# Designing a minibinder against a CBS domain protein from Paracoccaceae

The site on this CBS domain protein from Paracoccaceae is largely helical and mixes hydrophobic side chains with charged and polar ones. An 80-residue minibinder must cover the former while leaving the latter with partners or access to water. All structures and effects described here are computed, not measured.

Target sequence: MRVEDIIAAKPHQEIYSVKKSSSIDAAVSELSNRKVGALIVSDDGKTLDGILSERDIIREMGKRGTACLGDNVGDLMTGTVSCCAKSDTADKVLETMTEGRFRHMPILDGGKIIGLISIGDVVKARLDDMARENSAMVDMIRGL

Starting binder: SLKKYIKFIVEAFEFVPPGGDIDNDEFLELIEKVLLSGKFSKEDLEELINELEKYADNEEIKELVERAIKIIEKIIEELQ

The predicted pose of the binder on its target:
Amino acid sequence: MRVEDIIAAKPHQEIYSVKKSSSIDAAVSELSNRKVGALIVSDDGKTLDGILSERDIIREMGKRGTACLGDNVGDLMTGTVSCCAKSDTADKVLETMTEGRFRHMPILDGGKIIGLISIGDVVKARLDDMARENSAMVDMIRGL
Amino acid sequence: SLKKYIKFIVEAFEFVPPGGDIDNDEFLELIEKVLLSGKFSKEDLEELINELEKYADNEEIKELVERAIKIIEKIIEELQ
Repeated sequence: MRVEDIIAAKPHQEIYSVKKSSSIDAAVSELSNRKVGALIVSDDGKTLDGILSERDIIREMGKRGTACLGDNVGDLMTGTVSCCAKSDTADKVLETMTEGRFRHMPILDGGKIIGLISIGDVVKARLDDMARENSAMVDMIRGL
Repeated sequence: SLKKYIKFIVEAFEFVPPGGDIDNDEFLELIEKVLLSGKFSKEDLEELINELEKYADNEEIKELVERAIKIIEKIIEELQ
């Protein structure tokens, strides 16, 4: 199973992004309204500048309180981001997220942003794959 | 082996909430689908319950784990 299979199974994948100059307060509103765990940071909407997650914001609020809400996204974002390609396997992506302790990876094609894959997307896909590999229903039907 | 499946299922409860971008009902439905599709014995399912019960004090996932255990107990009853 590859990243391209996972994104093809999703009913809708709109890329939610913010600019580096956006406020953290605006980013929090966007995360909440879109009900997503992370935003791609891109000033031009095409190339990746970074990623900003709910967990990053909460961690900074734990240190500085609400003072961080006035910061720019560029100040809190992760600028060095592990990315994946359509051809990457779900297992490789999950391993990368687990080892790196992050829950989202941008999907790039030719250096351009084509999506964002979450650990939930990968877990769902792996569970579906396990159900197929186990084939107990198929075996029961055949064994009649 | 089925030990790999049990290990992954248990670990998945740590990944899903929060920020996993998967609905809890959908997640539990997938878990049930995996368990019904496999050749899990009563002993395998009881092992899974025992592993999940280790998260009983995790307030973030406690409700989700409790719902999962009820699903597994129902499957065990049907195996007789």

## 1. Position 26

The first mutant has glutamine in place of Glu26, a residue of the binder's second helix that packs against target Lys124 and forms a salt bridge with it. Much predicted affinity is lost. Glutamine removes the charge, but the model finds no reliable pose, so the cause remains uncertain.

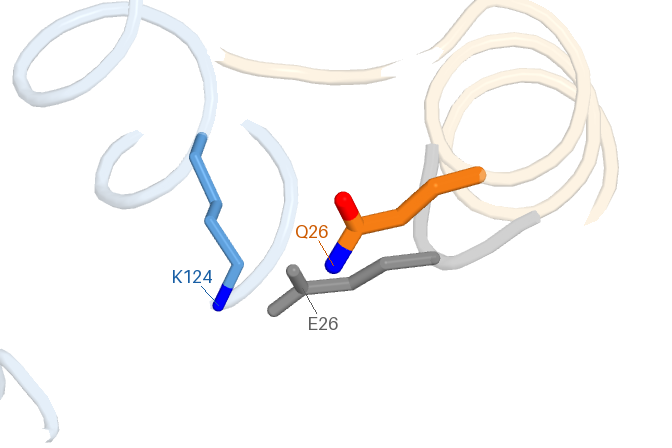
Glutamine in place of Glu26 near Lys124, with the old side chain gray, the new one orange and target residues blue. In every panel, a dashed line is a polar contact in that particular model; the text follows the consensus of the predictions, so the two can differ.

## 2. Position 22

Histidine is put in place of Ile22, a loop residue resting on target Gly120 and Lys124. Predicted binding falls far below that of the current lead, still the starting design. No dependable pose emerges; a polar ring may fit poorly against glycine and the hydrocarbon stem of lysine.

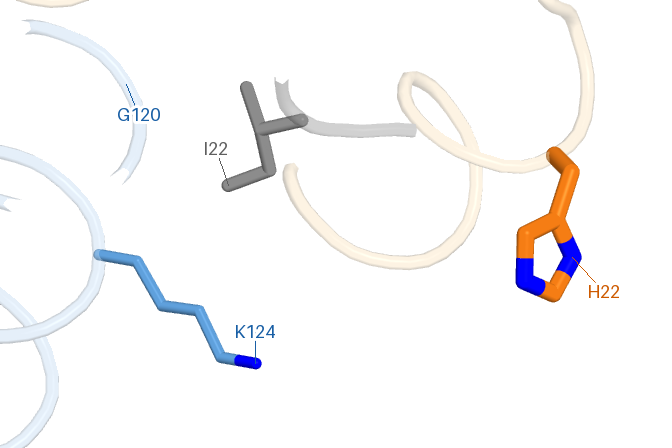
Histidine in place of Ile22, laid onto the earlier design's pose beside target Gly120 and Lys124.

## 3. Positions 18 and 26

This mutant has valine in place of Pro18, a loop residue grazing target Arg55 and Arg103, and leucine in place of Glu26, the partner of target Lys124. Its binding is likely weaker than the current lead's. Val18 remains peripheral and Leu26 makes no lasting contact, but their effects cannot be separated here.

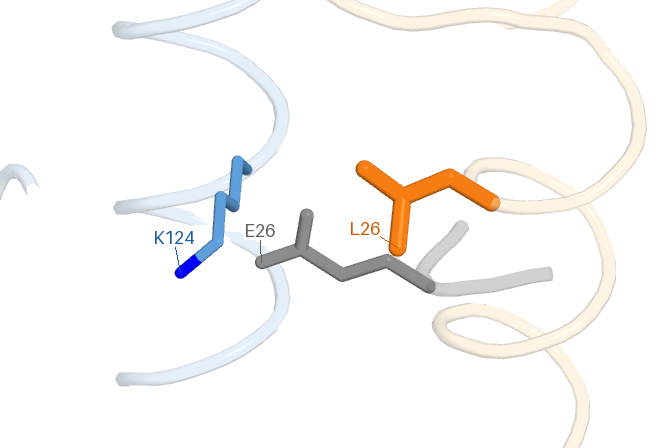
Leucine in place of Glu26, with target Lys124.

## 4. Position 15

Isoleucine goes in place of Phe15, which packs from the first helix onto target Leu94, Ile119 and Val123. The mutant is predicted to perform better and becomes the current lead. Ile15 keeps the contact with Ile119, and its backbone hydrogen-bonds to target Arg103. The smaller side chain may let the main chain settle closer.

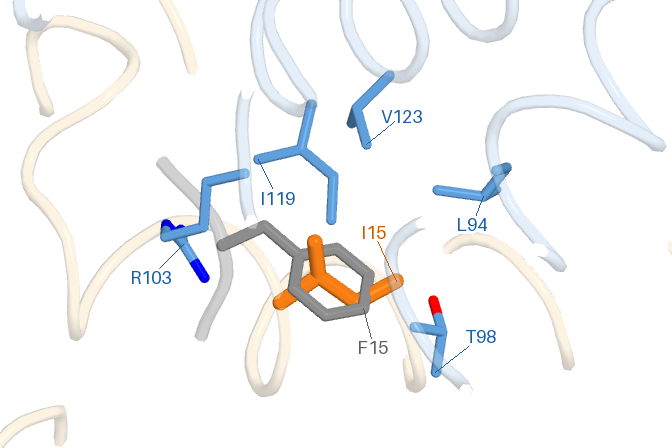
Isoleucine in place of Phe15, among target Leu94, Thr98, Arg103, Ile119 and Val123.

## 5. Position 9

Proline is put in place of Ile9, which lies in the first helix against target Met130. The mutation is predicted to lower affinity sharply. Pro9 still touches Met130, but binder Asp21 loses a salt bridge to target Arg103. Lacking a backbone amide hydrogen, proline probably distorts the helix.

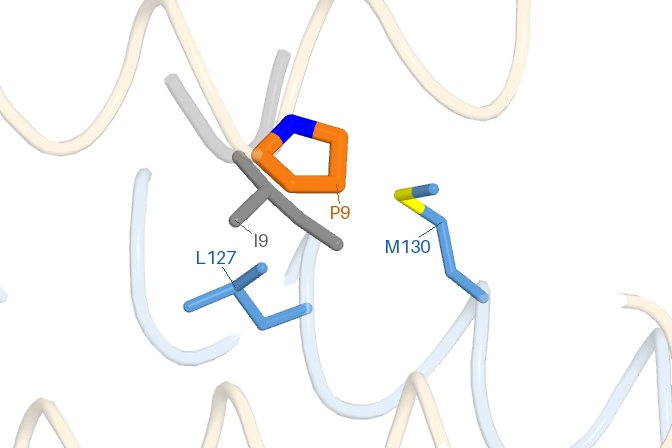
Proline in place of Ile9, near target Leu127 and Met130.

## 6. Position 5

Glutamine goes in place of Tyr5, a first-helix residue that packs on target Met130 and hydrogen-bonds to Glu133. This form is predicted to grip more tightly and becomes the current lead. Gln5 retains Met130 and now bonds to target Asn134, as does the backbone of binder Val34. A flexible amide may suit this polar edge better than a bulky ring.

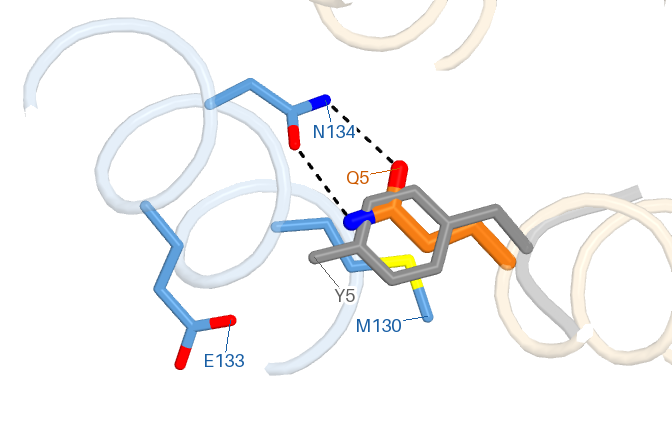
Glutamine in place of Tyr5, with target Met130, Glu133 and Asn134.

## 7. Position 21

This mutant has glutamate in place of Asp21, a loop residue that pairs with target Arg103 and touches Ile119. Predicted affinity is neither gained nor lost, so the current lead stays. Glu21 keeps the salt bridge and shifts onto target Gly120, suggesting that the loop accommodates the extra length.

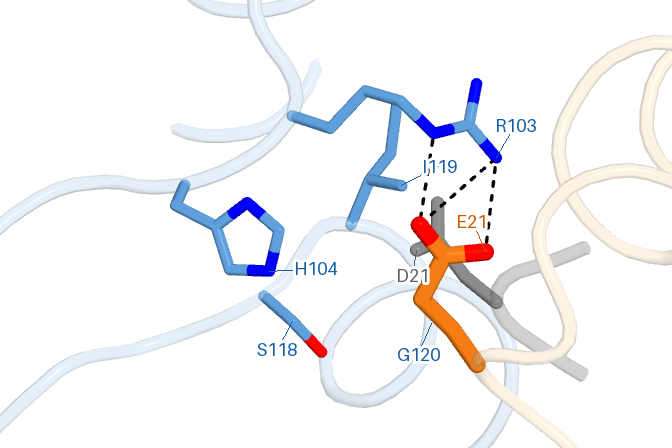
Glutamate in place of Asp21, near target Arg103, Ile119 and Gly120.

## 8. Positions 9 and 34

Leucine in place of Ile9, now only brushing target Leu127, accompanies alanine in place of Val34. That second-helix valine covers target Leu127 and Met130 and bonds through its backbone to Asn134. Predicted binding greatly underperforms the current lead. Leu9 stays marginal, Ala34 keeps only Met130, and the binder's Gln5 and Lys33 lose polar contacts. Uncovering Leu127 is a plausible cause, though neither mutation is tested alone.

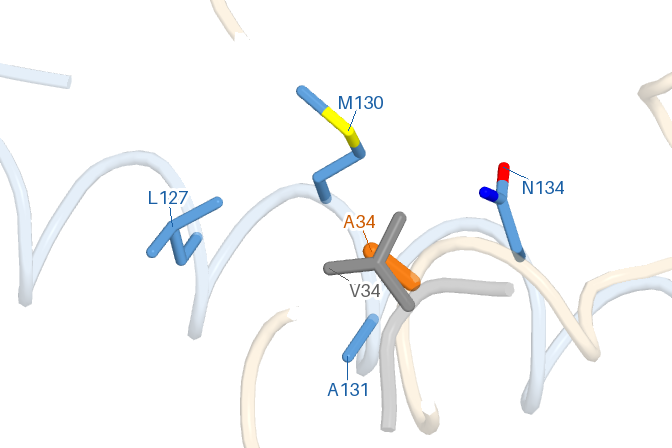
Alanine in place of Val34, with target Leu127, Met130, Ala131 and Asn134.

## 9. Position 21

Valine is put in place of Asp21, removing the carboxylate that pairs with target Arg103 beside Ile119. Binding is likely equal to that of the current lead, which is retained. Val21 packs on target Gly120 without a salt bridge, so that charge pair appears dispensable.

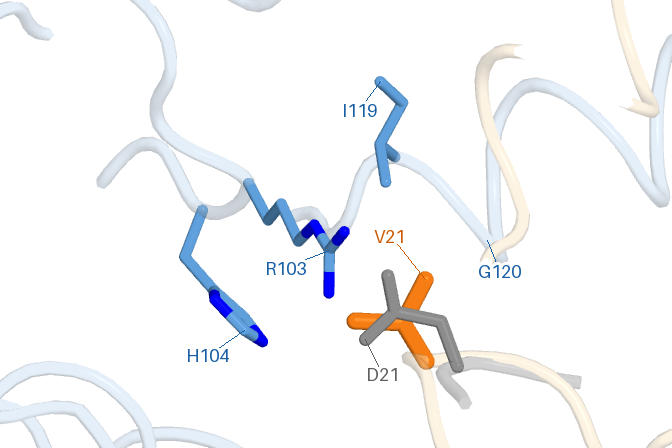
Valine in place of Asp21, near target Arg103, Ile119 and Gly120.

## 10. Position 18

Glutamate goes in place of Pro18, whose backbone now hydrogen-bonds to target Arg55. The mutant is predicted to perform on a par with the current lead and is set aside. Glu18 forms salt bridges with target Arg55 and Arg103, while binder Ile22 leaves target Gly120. The cost of stripping water from the charges may offset their attraction.

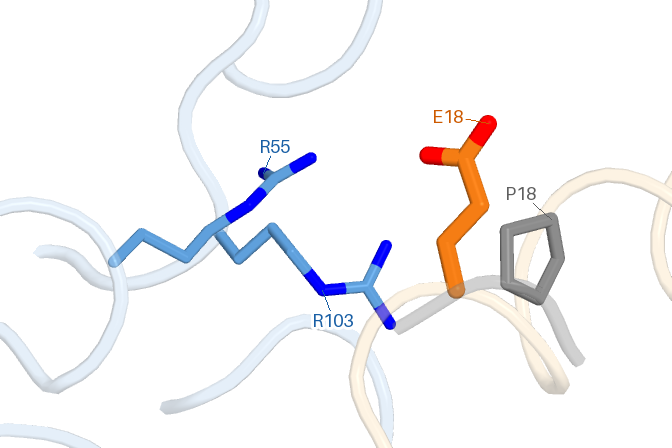
Glutamate in place of Pro18, with target Arg55 and Arg103.

## 11. Positions 34 and 40

This mutant has isoleucine in place of Val34, over target Leu127 and Met130, and leucine in place of Phe40, a loop residue skimming target Asn134. The pair is predicted to lower affinity. Ile34 adds target Ala131 to its contacts, Leu40 makes no stable contact, and binder Lys33 loses its salt bridge to target Asp128. Either mutation could be responsible.

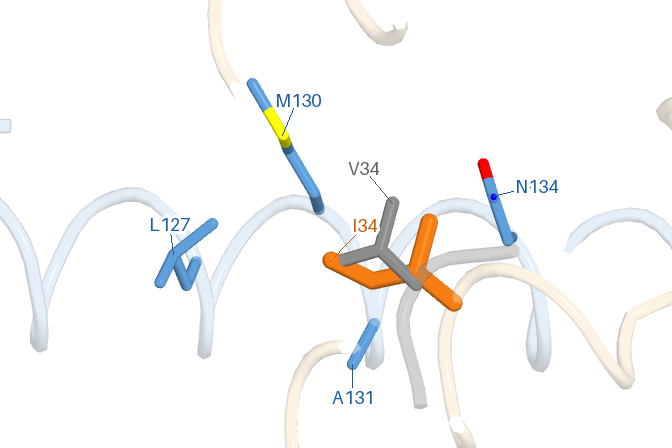
Isoleucine in place of Val34, with target Leu127, Met130, Ala131 and Asn134.

## 12. Positions 5 and 19

Tyrosine returns in place of Gln5, which contacts target Met130 and Asn134, together with alanine in place of Gly19, at the fringe of target Arg55 and Arg103. The modelled grip is far looser. Tyr5 bonds to target Glu133 again, and the binder's positions 5 and 37 both lose hydrogen bonds to Asn134. Mutant 6 suggests that tyrosine explains some of the loss; Ala19 hardly meets the target but may strain its loop.

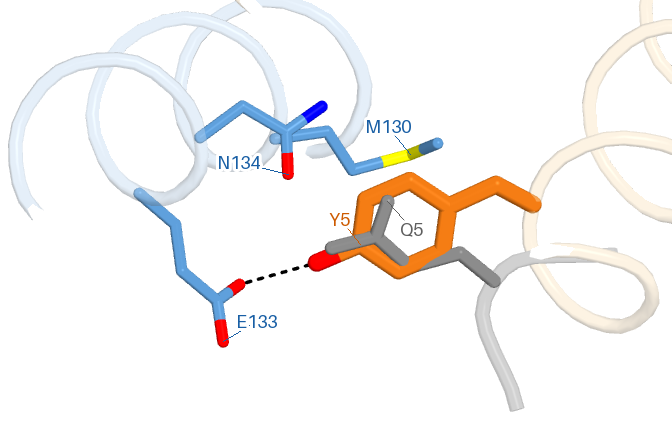
Tyrosine in place of Gln5, with target Met130, Glu133 and Asn134.

## 13. Position 9

Valine goes in place of Ile9, which only just reaches target Leu127. Predicted affinity is unchanged, and the current lead stands. Val9 is equally peripheral, which suggests that an intact helix matters more here than contact with the target.

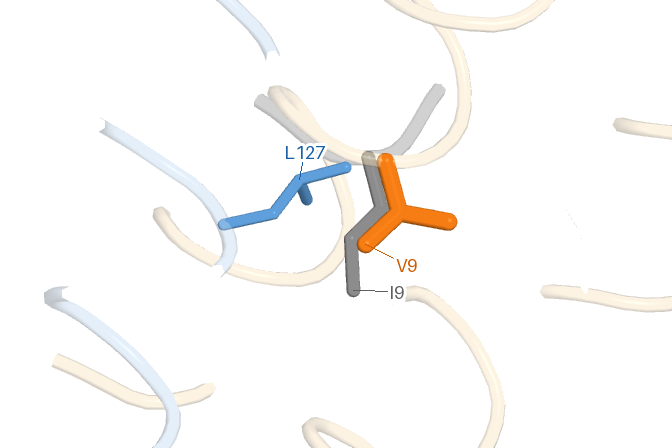
Valine in place of Ile9, near target Leu127.

## 14. Position 26

Leucine in place of Glu26, the salt-bridge partner of target Lys124, is now tried alone. Predicted binding parallels the current lead, which is kept. Leu26 packs against the lysine, perhaps replacing charge pairing with hydrophobic contact. Losing the bridge therefore seems insufficient to explain mutant 1, and Val18 becomes a suspect in mutant 3, although the background has since changed.

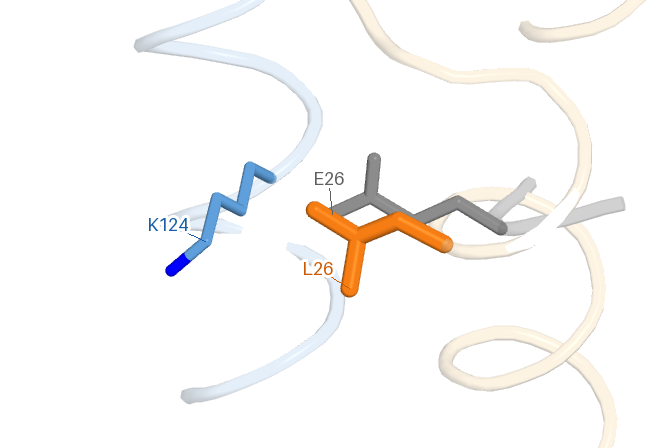
Leucine in place of Glu26, beside target Lys124.

## 15. Position 16

Tryptophan is put in place of Val16, which packs from the first helix onto target Val123. Binding is expected to match that of the current lead, so the mutation is not kept. Trp16 touches the same valine, now joined by binder Phe27. There seems to be room for bulk, but little reward.

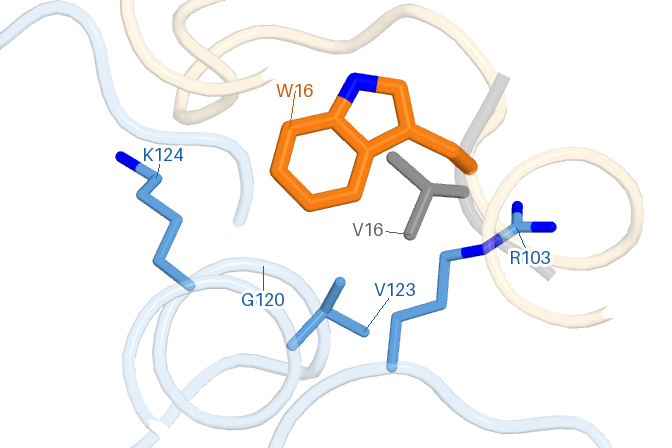
Tryptophan in place of Val16, among target Arg103, Gly120, Val123 and Lys124.

## 16. Positions 22 and 75

This mutant combines leucine in place of Ile22, which rests on target Gly120, Val123 and Lys124, with methionine in place of Ile75, in the fourth helix and without steady target contact. It is predicted to perform better and becomes the current lead. Leu22 touches Gly120 and Lys124, while Met75 stays off the interface. These contacts do not explain the gain, and neither mutation can be credited alone.

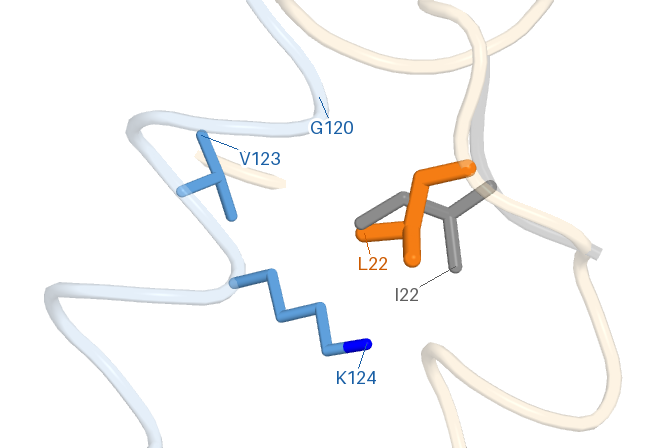
Leucine in place of Ile22, with target Gly120, Val123 and Lys124.

## 17. Position 12

Glycine goes in place of Ala12, a first-helix residue in faint contact with target Val123. The mutation is predicted to preserve affinity and is not carried forward. Gly12 loses that contact, while the backbone of binder Pro18 bonds to target Arg103. The methyl group apparently contributes little.

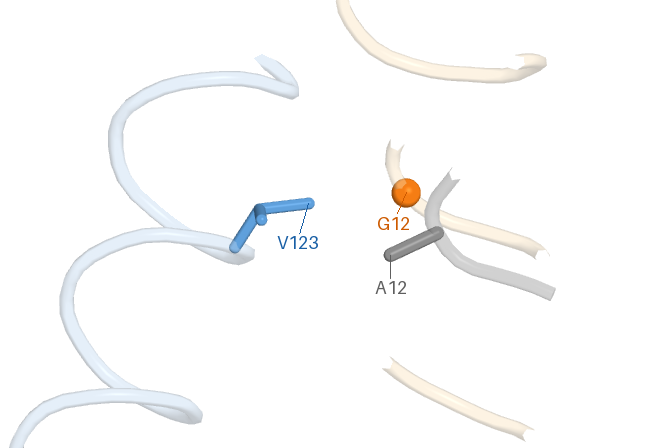
Glycine in place of Ala12, near target Val123.

## 18. Position 22

Threonine is put in place of Leu22, which covers target Gly120 and Lys124. This form is predicted to grip less tightly than the current lead. Thr22 only grazes Gly120 and no longer packs on Lys124. Taken with the histidine result, this suggests a need for a sizeable aliphatic side chain.

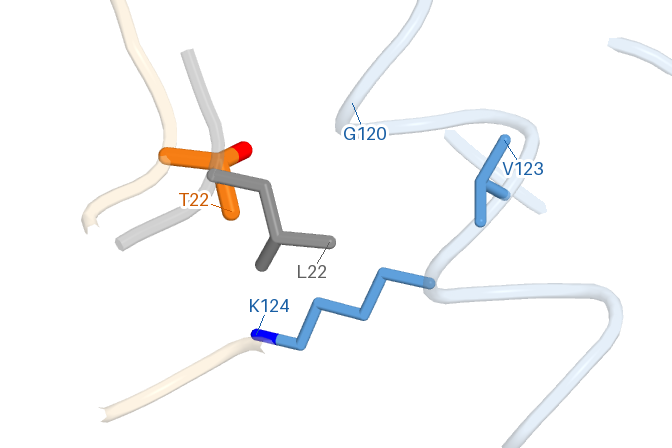
Threonine in place of Leu22, with target Gly120, Val123 and Lys124.

## 19. Positions 21 and 37

Glutamate goes in place of Asp21, now hydrogen-bonded to target His104 and the Gly37 backbone. Alanine goes in place of the binder's Ser37, which bonds from the second helix to target Asn134. Predicted affinity is neither gained nor lost, and the current lead remains. Glu21 pairs with target Arg103 and Ala37 packs on target Ala131, perhaps compensating for the lost hydrogen bonds.

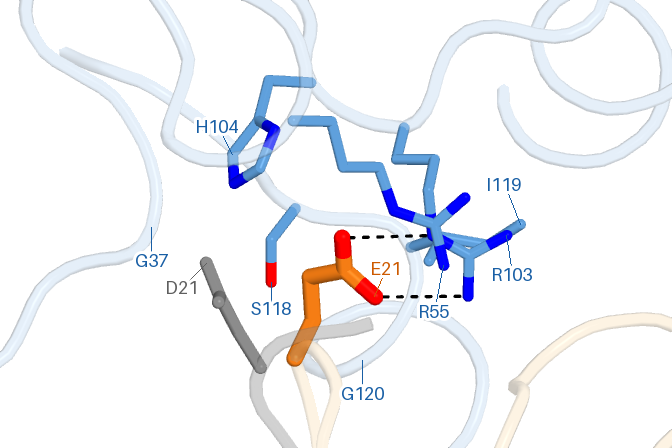
Glutamate in place of Asp21, near target Gly37, Arg103, His104, Ser118 and Ile119.

## What this target asks of a binder

The best design is mutant 16, which carries Gln5, Ile15, Leu22 and Met75. It has a confidently modelled interface and is predicted to bind far better than the starting design.

Its sequence: SLKKQIKFIVEAFEIVPPGGDLDNDEFLELIEKVLLSGKFSKEDLEELINELEKYADNEEIKELVERAIKIIEKMIEELQ

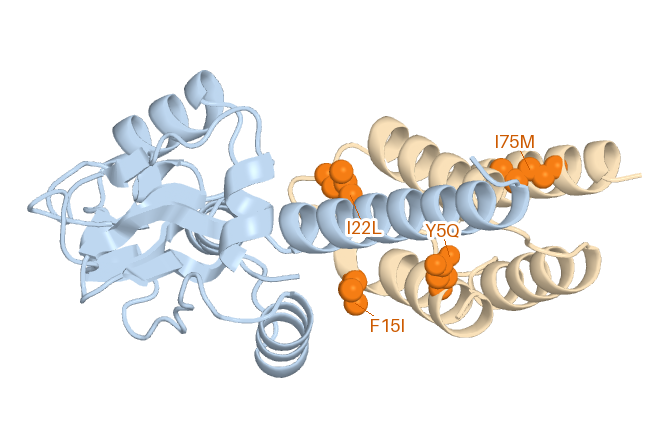
The final complex, with the target pale blue, the binder pale orange and side chains that differ from the start as orange spheres.

The predictions favor a hydrophobic center, in which the binder's Phe8, Ile15, Val16, Phe27, Leu30 and Val34 cover target Leu94, Ile119, Val123, Leu127 and Met130; positions 8, 27 and 30 are untested. Isoleucine is preferred to phenylalanine at 15, and leucine or isoleucine suits 22, against target Gly120 and Lys124. At the polar edge, glutamine at 5 reaches target Asn134 and is preferred to tyrosine.

Charge pairs appear less decisive. Position 21 accepts aspartate, glutamate or valine, position 26 accepts glutamate or leucine, and new salt bridges from 18 bring no predicted gain. The models argue against proline at 9, histidine or threonine at 22, and glutamine at 26. They also favor keeping Val34, with the caveat that its replacements are tested only alongside other mutations.